# Replacing side chains in a nanobody against a DUF177 protein

Our target was the DUF177 domain-containing protein from Bacteroidales.

Target sequence: MPKGRSLLELSFGREFFDSFGNSEVLDADLKAVLHVDNHSLTVDVACEISGSVTVECDRCLEDLEIPVETSFEESYAPQTDELDLSQDIYDYILVSLPMQRVHPDGGCNGETIKYLSK

Starting nanobody, numbered sequentially along the chain: QVQLVESGGGLVQPGGSLRLSCAASGFTLSGNLMTWVRQAPGKGPEWIADIYGDGSEYRDDSTKGRFTISRDNAKNTLYLQMTSLKPEDTALYYCTAEIDSDDPHGITITYRGPGTQVTVSS

Predicted complex (target, then binder):
Amino acid sequence: MPKGRSLLELSFGREFFDSFGNSEVLDADLKAVLHVDNHSLTVDVACEISGSVTVECDRCLEDLEIPVETSFEESYAPQTDELDLSQDIYDYILVSLPMQRVHPDGGCNGETIKYLSK
Amino acid sequence: QVQLVESGGGLVQPGGSLRLSCAASGFTLSGNLMTWVRQAPGKGPEWIADIYGDGSEYRDDSTKGRFTISRDNAKNTLYLQMTSLKPEDTALYYCTAEIDSDDPHGITITYRGPGTQVTVSS
């Protein structure tokens, strides 16, 4: 990794979650904006993640789109000139999701929640 | 070590012209999708134009031919020629590069420069 600051944007969807063996995420449209500051011995990363994931509602079993807005800052001491953040990004997204995943305020009727989605 | 550095912004009067540059290092422009984007305060990013590795160009209709994207492969530099500038063109202008990757997680990586400020005002 070269010294100095870098700015990059990652885009990823359902395939990202599939690669981690996650079958709970049915669809995703996510972006991560990374500010990377390489100080030789350490690499500081500030990551802002936004977008949405689609899961199954715990109550009605229909599709539920959950907005994702989370961020993290971490410092790394990589042993090589490469740094792979995929696992951290995955973990922070999952922690940001609510433990109970249900439609709000009676949005779980006998039909899909199309009036609230996309 | 991919880097993009924009330059050529500044303060200009309505009707004026500017040429923005985006110097690339760590990769070659000719093989990758390059894009100009602008973002005004309090607004989302707005796509302006892109140029593909094969030289194909696409432009947003809102600039109606006032802005022209080009590249100089020998200098590894992307350009945006702006003419007939209006106050609504005031924004941070930055370039992006989408570089193909064999990422096992299905991640698309887009590199972005810090941008150059364009201000159109009397």

All structures and effects on binding came from computer predictions, and none was measured.

## 1. Ile107 to Tyr

Let's begin in the binder's CDR3 loop, where Ile107 became Tyr. The isoleucine had rested against the target's Leu10 and Phe16.

This replacement was expected to reduce affinity, so the starting design remained the parent, meaning the best design so far. The mutant could not be placed reliably on the target. Tyrosine's bulky ring and polar tip probably fitted poorly between these hydrophobic neighbours.

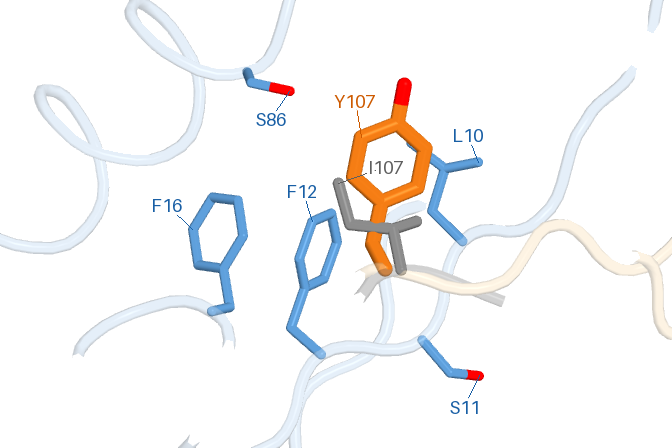
Ile107 to Tyr, with the old side chain gray, the new one orange, and target Leu10, Ser11, Phe12, Phe16 and Ser86 blue. These views use one predicted model apiece and draw its polar contacts as dashes; the description keeps to bonds found in a majority of the models.

## 2. Gly106 to Lys, Thr108 to Met, Thr110 to Leu

Here the binder's Gly106 became Lys, Thr108 became Met and Thr110 became Leu. The glycine had only grazed target Ser11, Phe12 and Glu15, while the threonines had made backbone-to-backbone hydrogen bonds with Ser11 and Glu9, respectively.

The combination was expected to hurt badly, and its binding geometry was uncertain. Losing glycine's flexibility may have strained the loop, but we cannot single out one replacement.

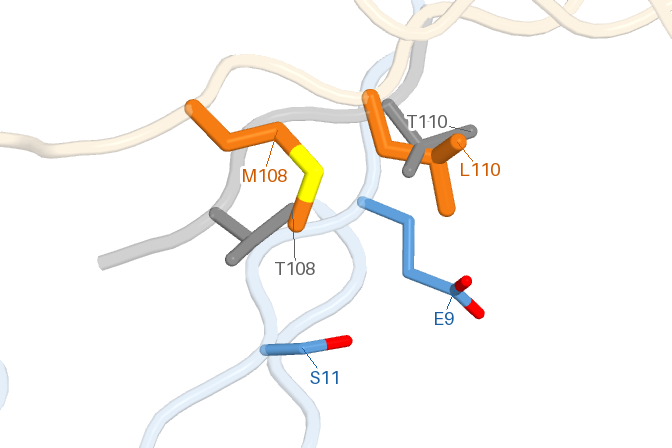
Thr108 to Met and Thr110 to Leu, laid onto the parent's pose beside target Glu9 and Ser11.

## 3. Asn32 to His

Over in CDR1, Asn32, which had no lasting contact with the target, became His.

Predicted affinity hardly moved, and the parent was kept. The histidine found no steady partner either, which may explain the indifference.

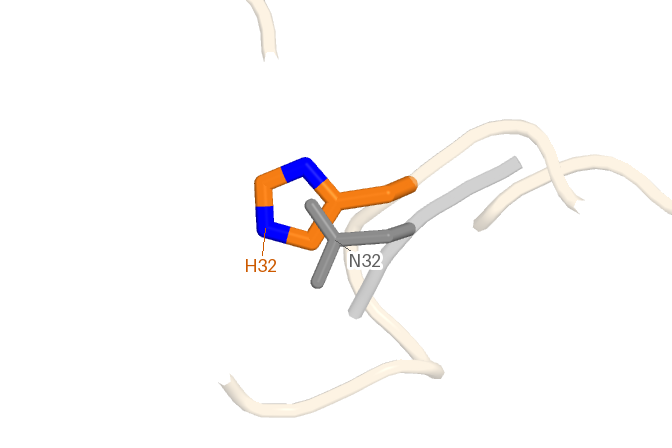
Asn32 to His, with no target residue close enough to draw.

## 4. Met34 to Ser, Gly55 to Arg, Ser56 to Thr

This mutant combined Met34 to Ser in CDR1 with Gly55 to Arg and Ser56 to Thr in CDR2. None of the original residues had consistently touched the target.

The set was expected neither to help nor to hurt, and was left behind. The new side chains also stayed out of the interface.

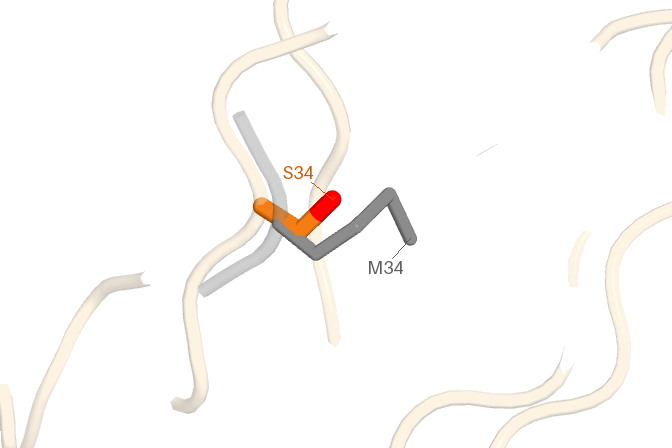
Met34 to Ser, with no target residue nearby.

## 5. Thr110 to Arg

Back in CDR3, Thr110, whose backbone paired with target Glu9, became Arg.

Affinity was expected to stay about level, so the parent stood. Arginine preserved the backbone bond and added a salt bridge to Glu9. Why no gain? Perhaps the attraction only repaid the cost of stripping water from the charges and restraining a long side chain.

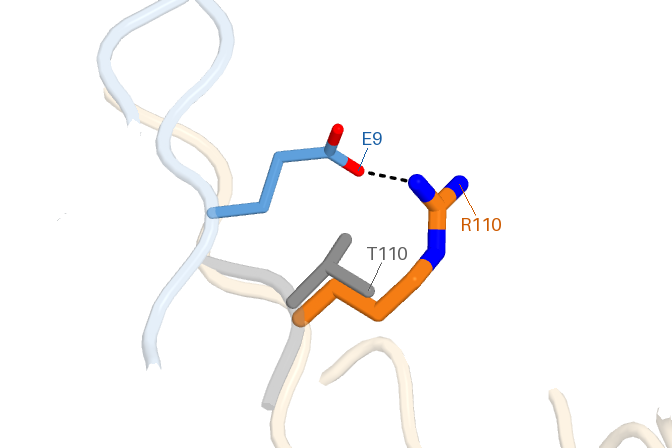
Thr110 to Arg beside target Glu9.

## 6. His105 to Ser, Thr110 to Asn, Tyr111 to Trp

Now the binder's His105 became Ser, Thr110 became Asn and Tyr111 became Trp. The histidine had nestled among target Phe16, Ser19, Phe20 and Ser86, hydrogen bonding to Ser19 and, backbone to backbone, to Phe16. Thr110 had paired with target Glu9, and Tyr111 had leaned on Leu8.

Together, these were expected to reduce affinity sharply. No dependable bound arrangement emerged. Removing the histidine ring was a plausible cause, though the other replacements could have contributed.

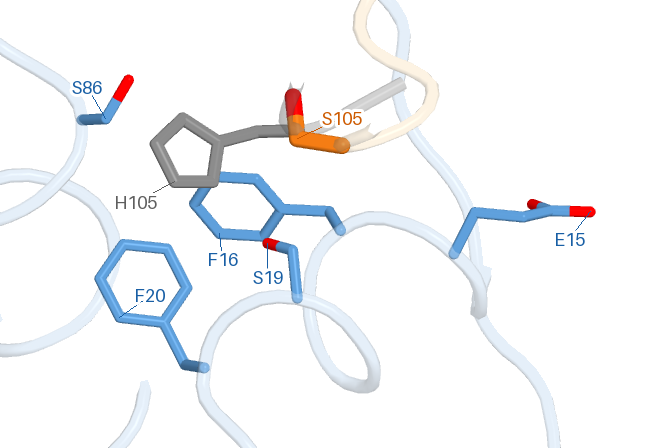
His105 to Ser among target Glu15, Phe16, Ser19, Phe20 and Ser86.

## 7. His105 to Leu

What about changing only His105, the binder residue tucked against target Phe16, Ser19, Phe20 and Ser86? Here it became Leu.

Leucine was expected to hurt, and the mutant's position on the target was left in doubt. A greasy side chain was apparently insufficient: leucine has neither histidine's flat ring nor its hydrogen-bonding nitrogens.

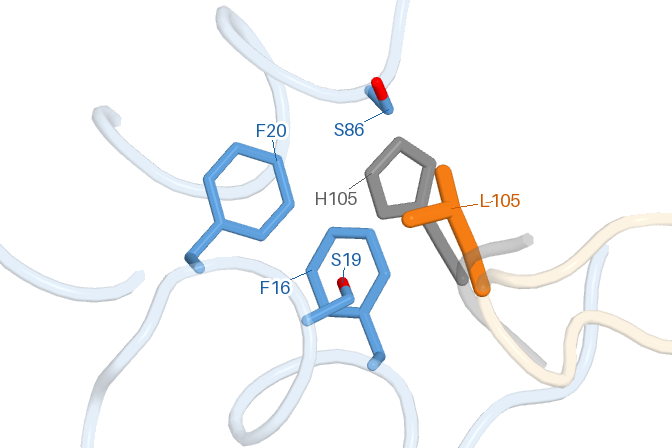
His105 to Leu among target Phe16, Ser19, Phe20 and Ser86.

## 8. Gly31 to Glu

In CDR1, Gly31 became Glu. The glycine had made no regular contact with the target.

The prediction was for essentially unchanged affinity, and glycine stayed. Glutamate did not engage the target either, so its charge presumably had little to act on.

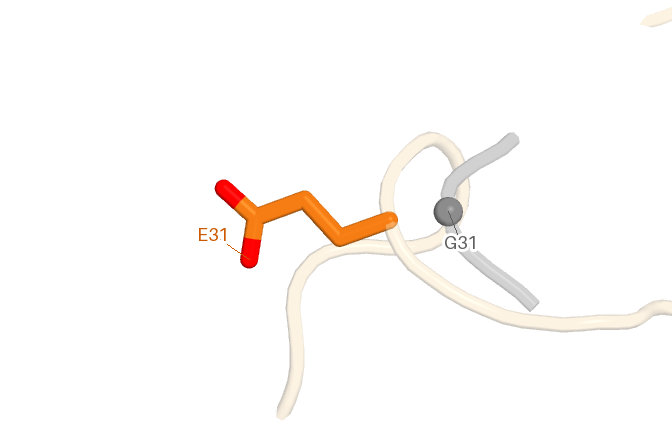
Gly31 to Glu, with no target residue within drawing range.

## 9. Gly106 to Arg, Thr108 to Ile, Ile109 to Phe

This mutant took the binder's Gly106 to Arg, Thr108 to Ile and Ile109 to Phe. On the target, the glycine had brushed Ser11, Phe12 and Glu15, the threonine had bonded to Ser11's backbone, and the isoleucine had touched Leu10.

Reduced affinity was the expectation, with no trustworthy pose to inspect. Both mutants that lost Gly106 had now fared poorly, which suggested a role for glycine without isolating it.

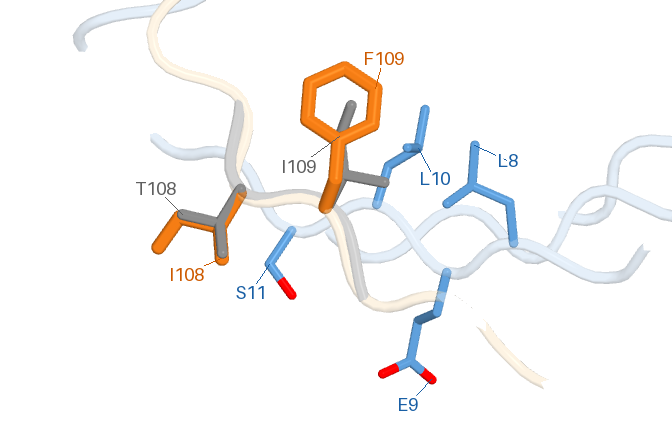
Ile109 to Phe and Thr108 to Ile along target Leu8, Glu9, Leu10 and Ser11.

## 10. Thr108 to Val

Next, binder Thr108, the backbone partner of target Ser11, became Val, exchanging a hydroxyl for a methyl.

This was expected to make little difference, and it was not carried forward. The backbone bond survived, so the hydroxyl seemed dispensable.

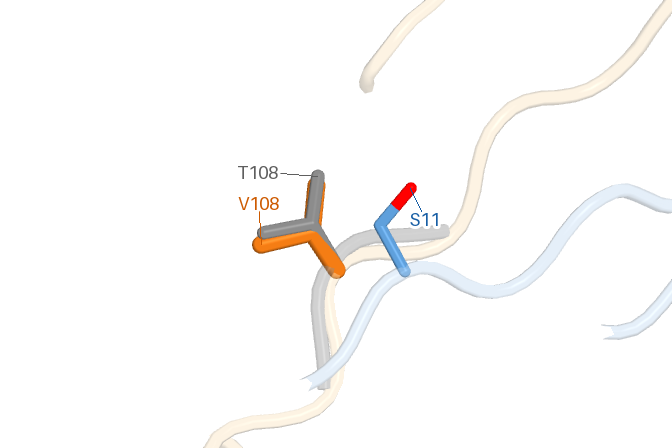
Thr108 to Val beside target Ser11.

## 11. His105 to Ser

Here we saw binder His105 to Ser on its own, removing the ring that had lain against target Phe16, Ser19, Phe20 and Ser86.

Serine was expected to reduce affinity, and the complex could not be modelled with confidence. Since small, polar serine and hydrophobic leucine both fell short, the site probably favored histidine's combination of shape and polarity. The steeper loss in mutant 6 suggested that its other replacements had added harm.

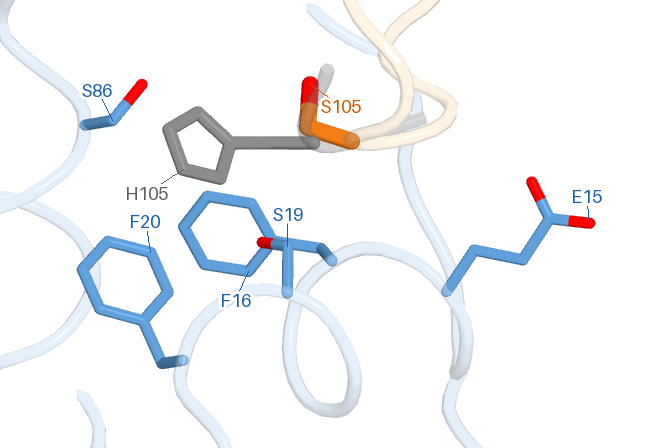
His105 to Ser alone, near target Glu15, Phe16, Ser19, Phe20 and Ser86.

## 12. Gly55 to Arg, Ser101 to Thr, Ile109 to Trp

The binder's Gly55 became Arg, Ser101 became Thr and Ile109 became Trp. Only the isoleucine had held a steady contact, with target Leu10.

This combination was expected to enhance affinity, and all three replacements entered the new parent. Trp109 reached target Leu8 as well as Leu10, while Arg55 and Thr101 made no lasting contact. Alternate side chains on a strand point the same way, so the broad indole probably gained by covering both leucines.

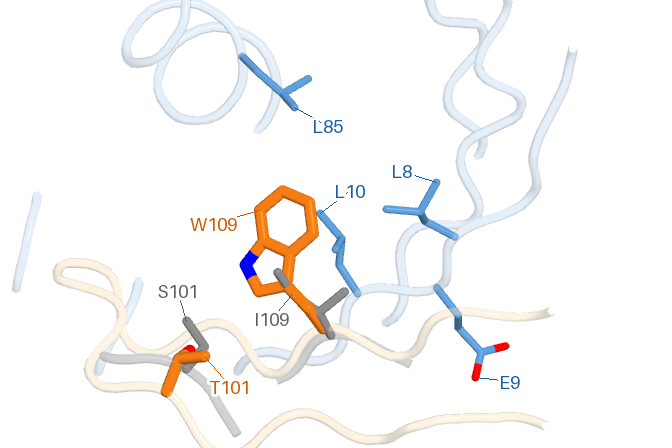
Ile109 to Trp and Ser101 to Thr, with target Leu8, Glu9, Leu10 and Leu85.

## 13. Trp109 to Ile

In that new parent, Trp109, which spanned target Leu8 and Leu10, went back to Ile.

The reversal was expected to hurt, so tryptophan stayed. Isoleucine kept Leu10 but lost Leu8. Because the binder still carried Arg55 and Thr101, this comparison isolated a contribution from tryptophan, most likely its wider hydrophobic coverage.

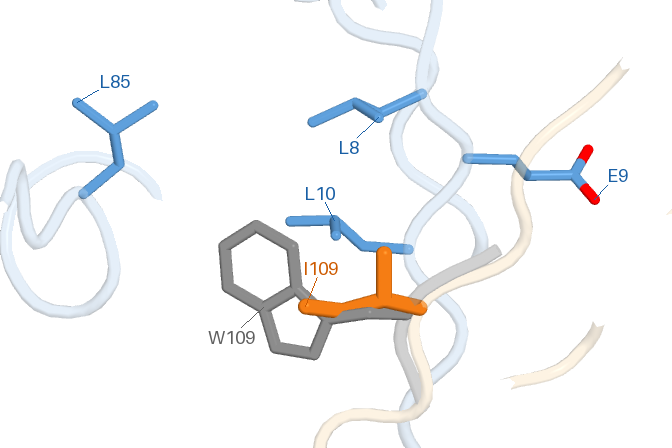
Trp109 to Ile, with target Leu8, Glu9, Leu10 and Leu85.

## 14. Ile107 to Leu

Binder Ile107 then became its isomer, Leu. In this parent it had contacted target Leu10, Phe12 and Phe16.

Moving that one branch was expected to reduce affinity greatly, and no convincing placement remained. Taken with the tyrosine result, this suggested a site sensitive to isoleucine's particular shape.

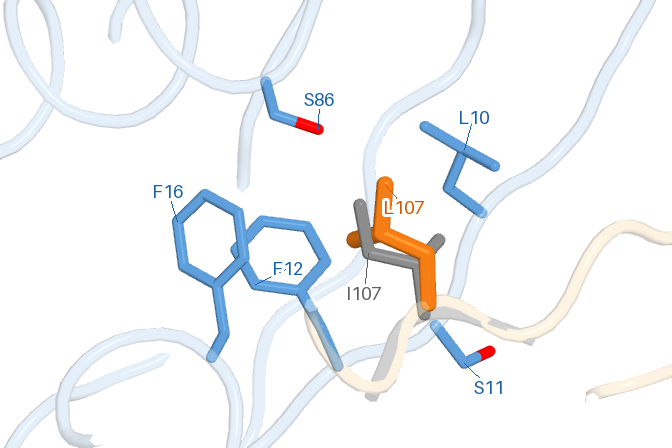
Ile107 to Leu among target Leu10, Ser11, Phe12, Phe16 and Ser86.

## 15. Asn32 to His

Asn32 to His came up again, now in the parent carrying Trp109. The asparagine still had no steady partner on the target.

This time the replacement was expected to help, and the mutant became the parent. His32 itself made no stable contact. Elsewhere, binder Val2 met target Pro2, Thr110 added a hydrogen bond to the backbone of target Glu9, and binder Arg112 settled against that glutamate. An indirect shift was possible, but the contacts did not explain why histidine mattered only in this background.

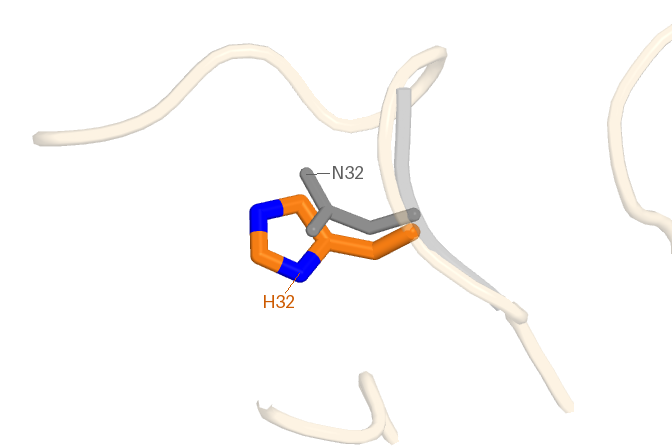
Asn32 to His, with the old binder laid onto the new pose and no target residue nearby.

## 16. Thr110 to Tyr

Binder Thr110 became Tyr. The threonine had bonded to the backbone of target Glu9 through both its own backbone and its side chain.

Tyrosine was expected to enhance affinity and was kept. It gave up the side-chain bond, retained the backbone pairing and lay against Glu9, while binder Arg112 gained contact with target Leu8. Given that arginine's salt bridge at position 110 had brought no gain in an earlier parent, the ring's packing was the likelier benefit.

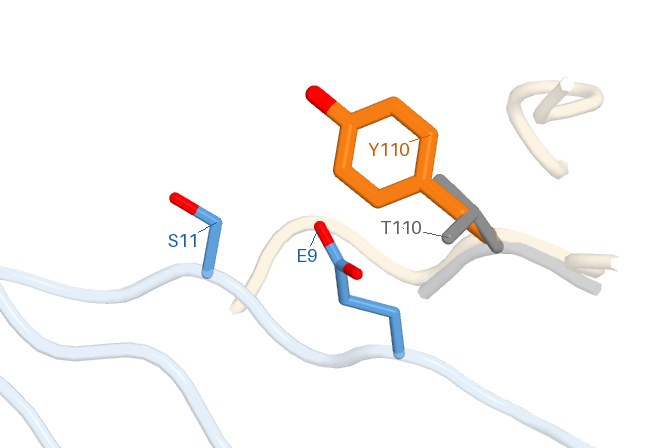
Thr110 to Tyr beside target Glu9 and Ser11.

## What the predictions favored

Mutant 16 was the best design overall, with predicted binding far better than at the start. It carried Asn32 to His, Gly55 to Arg, Ser101 to Thr, Ile109 to Trp and Thr110 to Tyr.

Final sequence: QVQLVESGGGLVQPGGSLRLSCAASGFTLSGHLMTWVRQAPGKGPEWIADIYGDRSEYRDDSTKGRFTISRDNAKNTLYLQMTSLKPEDTALYYCTAEIDTDDPHGITWYYRGPGTQVTVSS

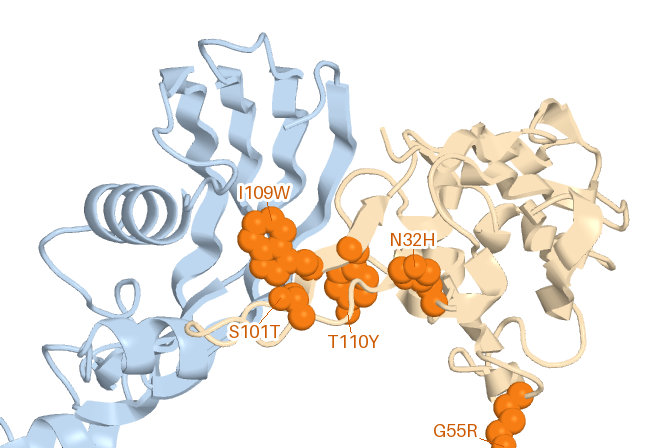
The final complex, with the target pale blue, the binder pale orange and the changed side chains as orange spheres.

So what did this target want? The predictions favored a binder strand running alongside the target's own. In the confidently modelled final complex, binder residues 108, 110 and 112 paired their backbones with target Ser11, Glu9 and Leu7.

Along that strand, they favored a broad aromatic at 109 over target Leu8 and Leu10, and tyrosine at 110 against Glu9. Binder Tyr111 also covered Leu8, and framework Arg112 formed a salt bridge with Glu9. Position 108 tolerated either threonine or valine. Toward the target's helix, the preferences were narrow: histidine's polar ring at 105 and isoleucine's branched shape at 107.

The predictions argued against disturbing those two residues and, less certainly, against giving Gly106 a long, charged side chain. Replacements outside the interface mostly changed little, although His32 showed that one predicted to be neutral in one parent could be favored in another.